# A nanobody against phosphoglycerate mutase

The target is phosphoglycerate mutase from Legionellaceae: MTRSIFKMPRIVFIRHAESVWNVSGQVQGSLSHPCITLSEKGVASVQPMLAALPKPQVLITSPLIRCKQTAEAWFGVPFDRIQIPTKVEPAMAEIKAGTYEGLYIKDLKDDPLWRVWMKHPATFPGFPEGEDLHAFSHRILRGAGEICAAYPHPNQTVCVFTHGVVMRVLKCFLANQDISQLWAHKVDNLEQIPLSEEQILKFQHFHQPKEVDIGLR

The starting nanobody, numbered sequentially along its chain: QVQLQESGGGLEQPGGSLRLSCATSGVTVSRLEPGWYRQAPGKQRELVATFLNSRKIEYADFVEGRFTISRDNAKNTVYLQMNGLRPEDTAVYYCHAYEFDERYLVYTEYWGQGTQVTVSS

Every structure and change in binding here is predicted rather than measured.

## CDR3 and the target surface around P63

The first mutant, H to Q at position 96 and V to E at position 106, is predicted to bind more weakly than the starting design. Neither original CDR3 residue holds a steady contact, and the mutant cannot be placed reliably on the target, so contacts offer no explanation.

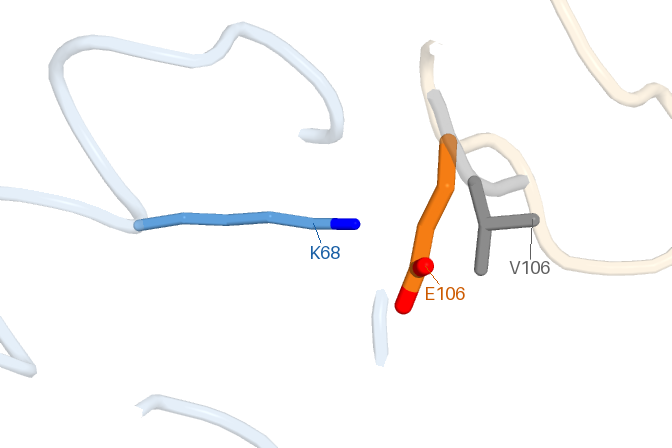
V to E at position 106 near target K68, with the old side chain gray, the new one orange and target residues blue. Only one of the repeated predictions is pictured each time, with dashes for its possible hydrogen bonds; the text counts only contacts that most of the models share.

When F to Q at position 100 accompanies V to E at position 106, binding should strengthen. Both positions previously lacked steady contacts; now Q100 grazes target P63 and E106 grazes target K68, whose positive charge may suit it. This becomes the working design, and its tolerance of E106 casts suspicion on Q96 in the first mutant.

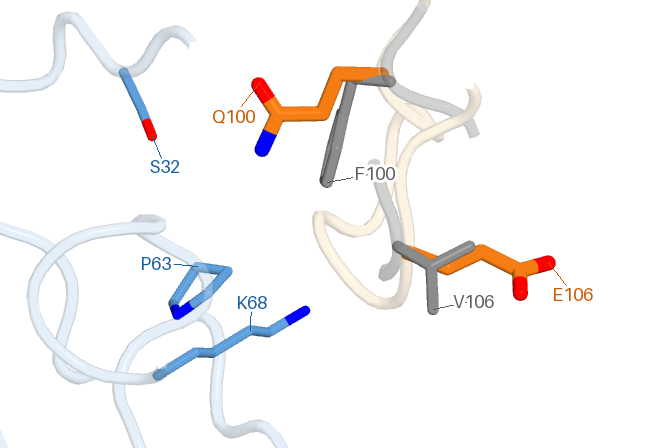
F to Q at position 100 and V to E at position 106, with target S32, P63 and K68.

With Y to V at position 98 and Y to W at position 104, the binder is expected to bind about as tightly. V98 still rests against target H33 and P34, but loses tyrosine's hydrogen bond to the S32 backbone and its contact with I65. W104 newly reaches target S30, P63 and L64, while binder R55 leaves target E129. Gains and losses may cancel, and neither mutation is kept.

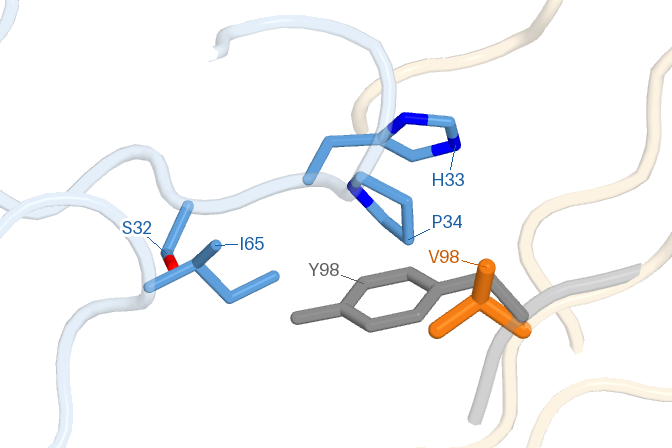
Y to V at position 98, with target S32, H33, P34 and I65.

Carrying L to D at position 105, the binder probably matches the working design in affinity. Both residues touch target V88 and hydrogen-bond to target K68 through their own backbone, which may explain why such different side chains serve equally. L105 stays.

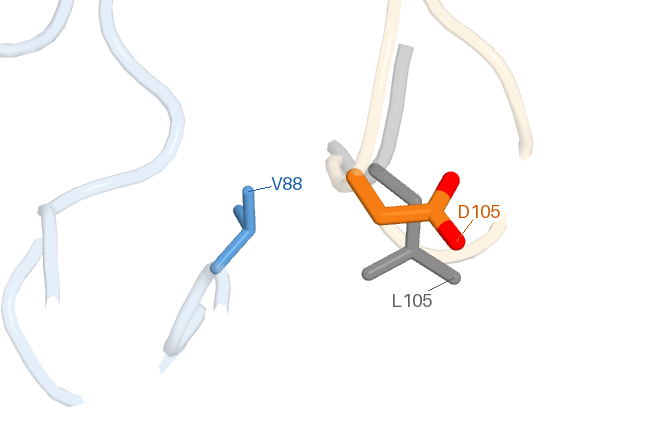
L to D at position 105, with target V88.

## CDR2, CDR3 and the target's S30–I36 loop

The mutant with K to I at position 56 is a stronger predicted binder than the working design. This CDR2 lysine hydrogen-bonds to the backbone of target T99 and E101, whereas isoleucine simply lies against E101. Binder Y98 also gains contact with target S32, though R55 loses E129. A compact, nonpolar side chain may settle here more easily than a flexible, charged one. I56 is carried forward.

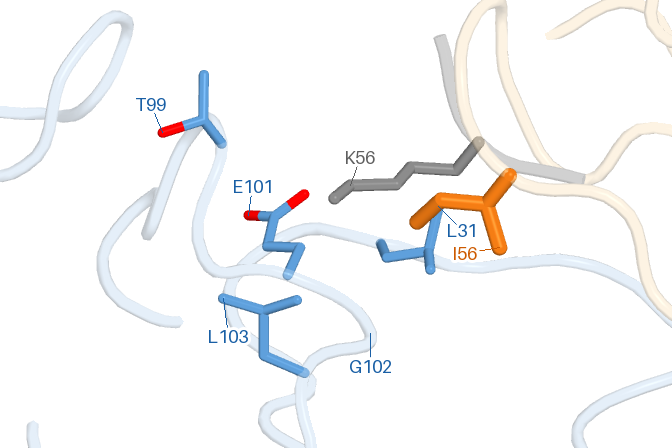
K to I at position 56, with target L31, T99, E101, G102 and L103.

When F to H at position 51, N to I at position 53 and R to F at position 103 are applied, binding should weaken greatly. Beforehand, F51 skims target H33, N53 rests on target L31, and R103 has no steady partner. The mutant has no dependable modelled placement, so the cause is unresolved and all three are dropped.

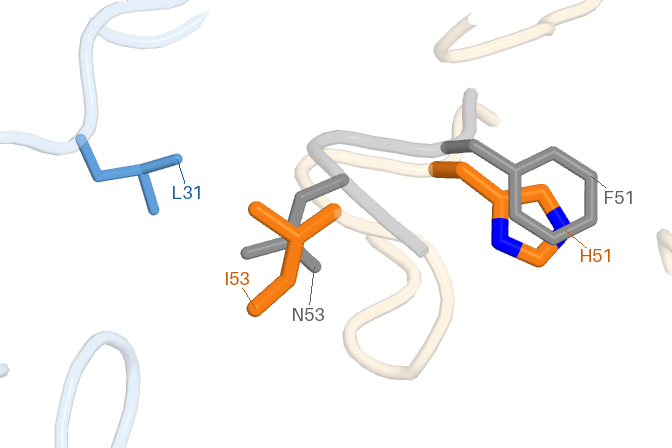
N to I at position 53 and F to H at position 51, with target L31.

With I back to K at position 56, E to W at position 58 and Y to S at position 98, the binder is expected to bind far less tightly. Again no reliable arrangement emerges. The mutations undo the favorable I56, add bulk where E58 just brushes target W21, and remove the ring covering target S32, H33, P34 and I65. Any could contribute, and none is kept.

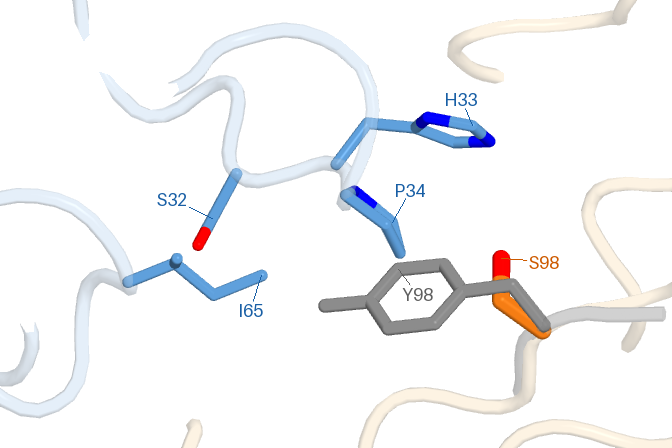
Y to S at position 98, with target S32, H33, P34 and I65.

Carrying Y to L at position 98 and L to I at position 105, the binder is probably weaker than the working design. L98 retains target H33 and P34 but loses S32 and I65, although binder Q100 takes over hydrogen bonding to the S32 backbone. I105 keeps target P90 and trades V88 for a backbone hydrogen bond to K68. Either side chain may fit less well, and both are discarded.

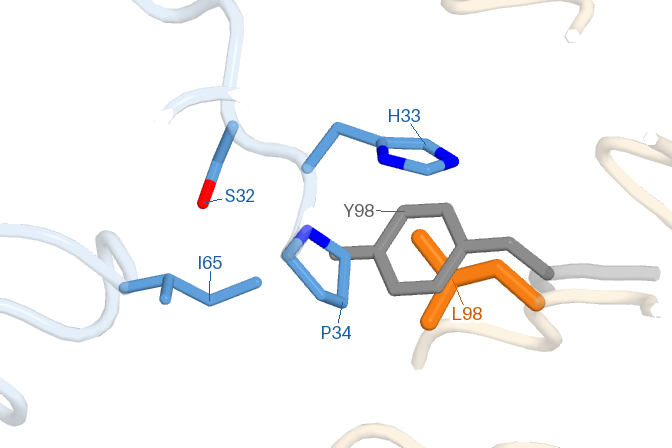
Y to L at position 98, with target S32, H33, P34 and I65.

The mutant with N to Y at position 53 is a weaker predicted binder, so N53 stays. Tyrosine keeps target L31 and adds a hydrogen bond to target E101. However, binder L52 loses target L31 and I36, and Y98 loses I65. The larger ring seems to gain its bond at the expense of packing elsewhere.

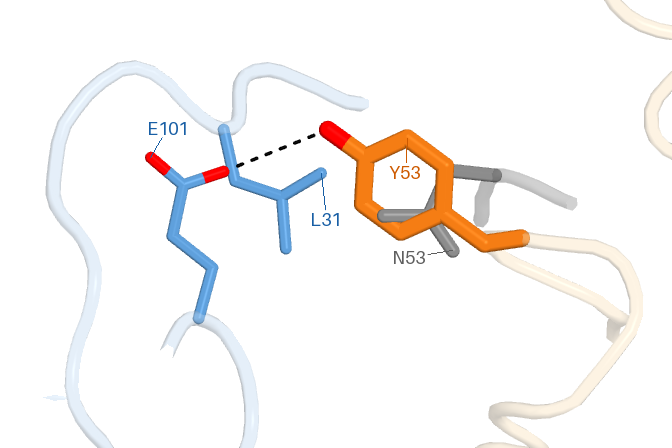
N to Y at position 53, with target L31 and E101.

When R to K at position 55, Y to R at position 98 and L to G at position 105 are combined, binding should weaken. K55 swaps contact with target T99 for a salt bridge to E129, and binder E58 reaches target C35. But R98 retains only target H33 and P34, and G105, lacking a side chain, gives up V88 and P90. Binder N53, Y107 and E109 also lose packing, suggesting a broadly loosened interface. The working design stands.

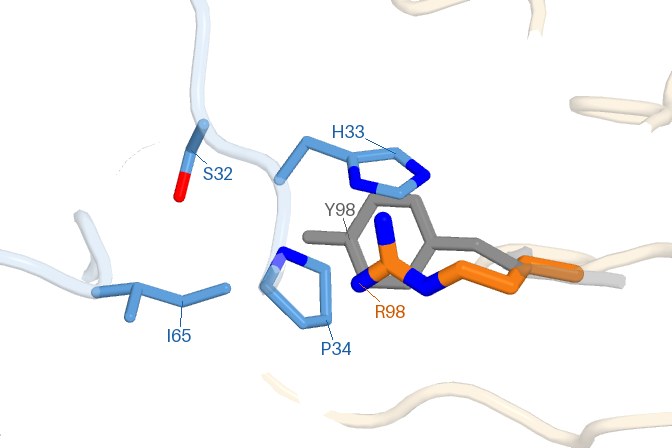
Y to R at position 98, with target S32, H33, P34 and I65.

## The CDR3 surface and its neighboring loops

With Y to F at position 104, the binder is expected to bind about as tightly. Without the hydroxyl, the previously unengaged ring meets target P63, but binder L105 loses target P90. This looks like an even exchange, and it is not adopted.

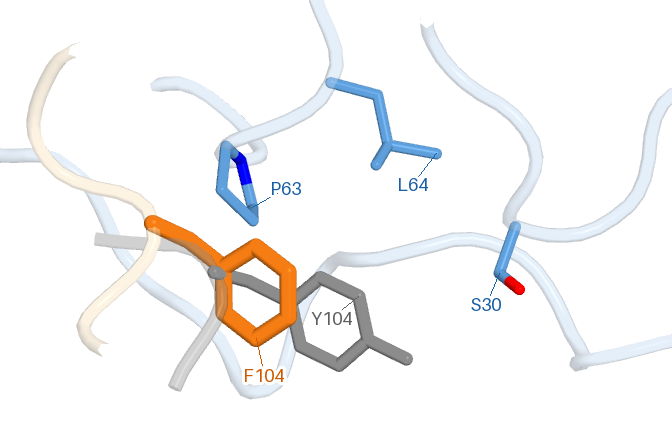
Y to F at position 104, with target S30, P63 and L64.

Carrying N to S at position 53, L to I at position 105 and Y to W at position 107, the binder is probably weaker. W107 keeps target I65, adds P63, K68 and F79, and hydrogen-bonds to the P63 backbone. Yet S53 only grazes target L31, I105 loses P90, and binder Y98 loses its hold on S32. The larger ring's gains apparently cannot cover these losses, and the set is dropped.

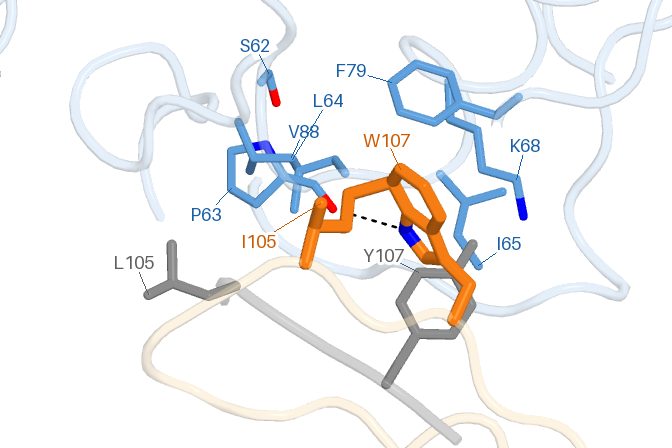
Y to W at position 107 and L to I at position 105, with target S62–I65, K68, F79 and V88.

The mutant with E to D at position 33, Y to V at position 98 and Y to S at position 104 is predicted to be far stronger, and becomes the working design. D33, in CDR1, brushes target L31 as well as H33. V98 again keeps only target H33 and P34, and S104 comes lightly against P63 and P90.

Elsewhere, binder N53 and Q100 gain hydrogen bonds to the backbones of target G98 and S30, respectively. Binder L52 trades target L31 for C35, and L105 loses P90. Three smaller side chains may let the loops seat better. V98 brought no gain alongside W104 earlier, so the credit goes to the combination.

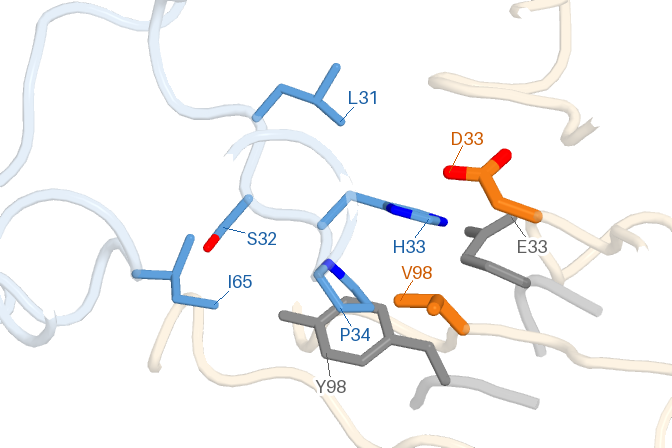
Y to V at position 98 and E to D at position 33, with target L31–P34 and I65.

When E to Q at position 58 and E to L at position 99 are applied, binding should strengthen. Position 58 exchanges a hydrogen bond to target Q26 for faint contact with W21 and C35, while position 99 has no steady partner before or after. Removing negative charge may help, but the contacts do not explain the gain. Both are carried forward.

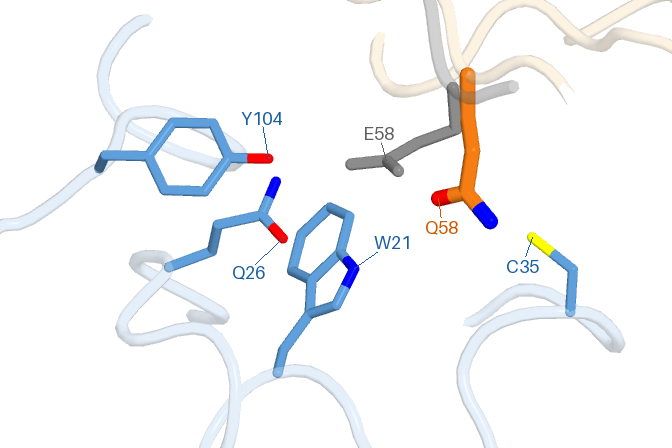
E to Q at position 58, with the target's W21, Q26, C35 and Y104.

## CDR1 and the periphery

With T to P at position 28, R to K at position 31 and E to D at position 102, the binder is expected to bind about as tightly. These positions, two in CDR1 and one in CDR3, lack steady target contacts in either form. None of the mutations is kept.

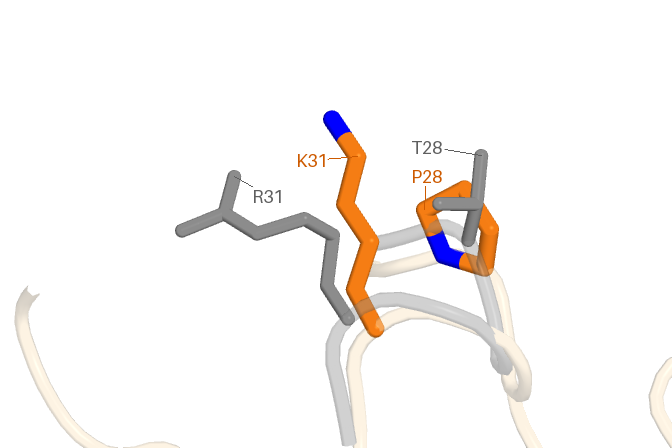
T to P at position 28 and R to K at position 31, with no target residue close enough to draw.

Carrying V to L at position 29 and R to K at position 31, the binder probably matches the working design. Both swaps preserve their chemistry and neither engages the target, so they are left out.

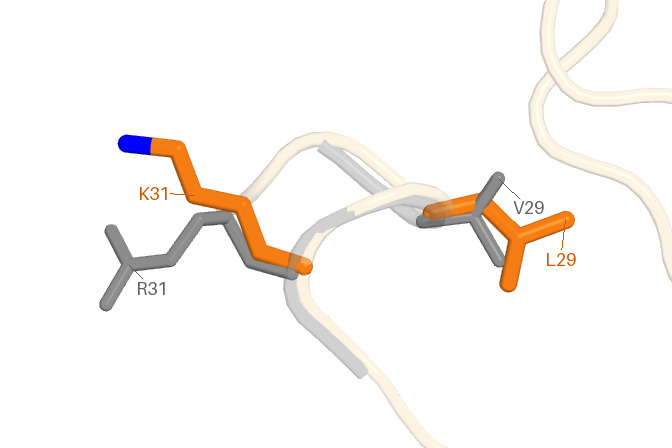
V to L at position 29 and R to K at position 31, with no target residue in range.

The mutant with only V to L at position 29 is likewise about equal in predicted binding. The longer side chain still finds no steady partner, and V29 stays.

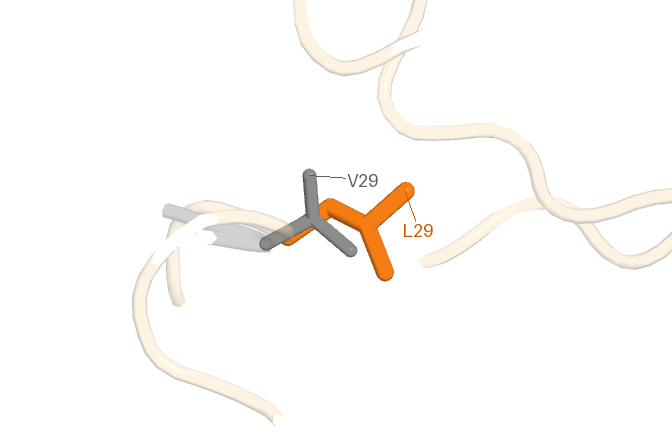
V to L at position 29, with no target residue nearby.

## The whole interface

The best design carries D33, I56, Q58, V98, L99, Q100, S104 and E106. It has a confidently modelled interface and is predicted to bind far better than the start.

Its sequence is: QVQLQESGGGLEQPGGSLRLSCATSGVTVSRLDPGWYRQAPGKQRELVATFLNSRIIQYADFVEGRFTISRDNAKNTVYLQMNGLRPEDTAVYYCHAVLQDERSLEYTEYWGQGTQVTVSS

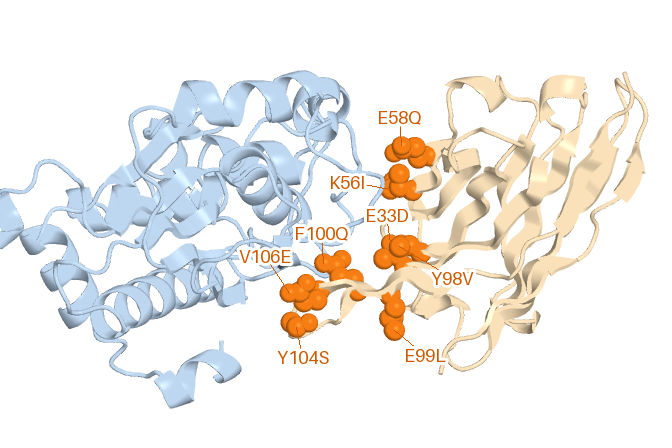
The final complex, with the target pale blue, the binder pale orange and side chains that differ from the start as orange spheres.

The predictions favor a binder that covers the target's S30–I36 loop with nonpolar side chains and hydrogen-bonds to nearby backbone. In CDR2, L52 lies against target W21, H33, C35 and I36. The small, polar N53 touches target L31 and bonds to the G98 and E101 backbone, while nonpolar I56 rests on G102.

In CDR3, compact V98 covers target H33 and P34, and aromatic Y107 spans S32–P34 and I65. Q100's amide suits the backbone of target S30 and S32, and E109 adds contact with P34. L105 meets target P63 and L64, while acidic E106 touches P63 and forms a salt bridge with K68.

The predictions favor small residues at binder positions 33, 98 and 104 as a set. They disfavor tyrosine at 53 and lysine at 56. Serine, leucine or arginine at 98, and isoleucine or glycine at 105, appear only in weaker predicted combinations, so they merit caution. Above all, avoid chasing a new hydrogen bond or a bigger ring when it costs packing across the rest of the interface.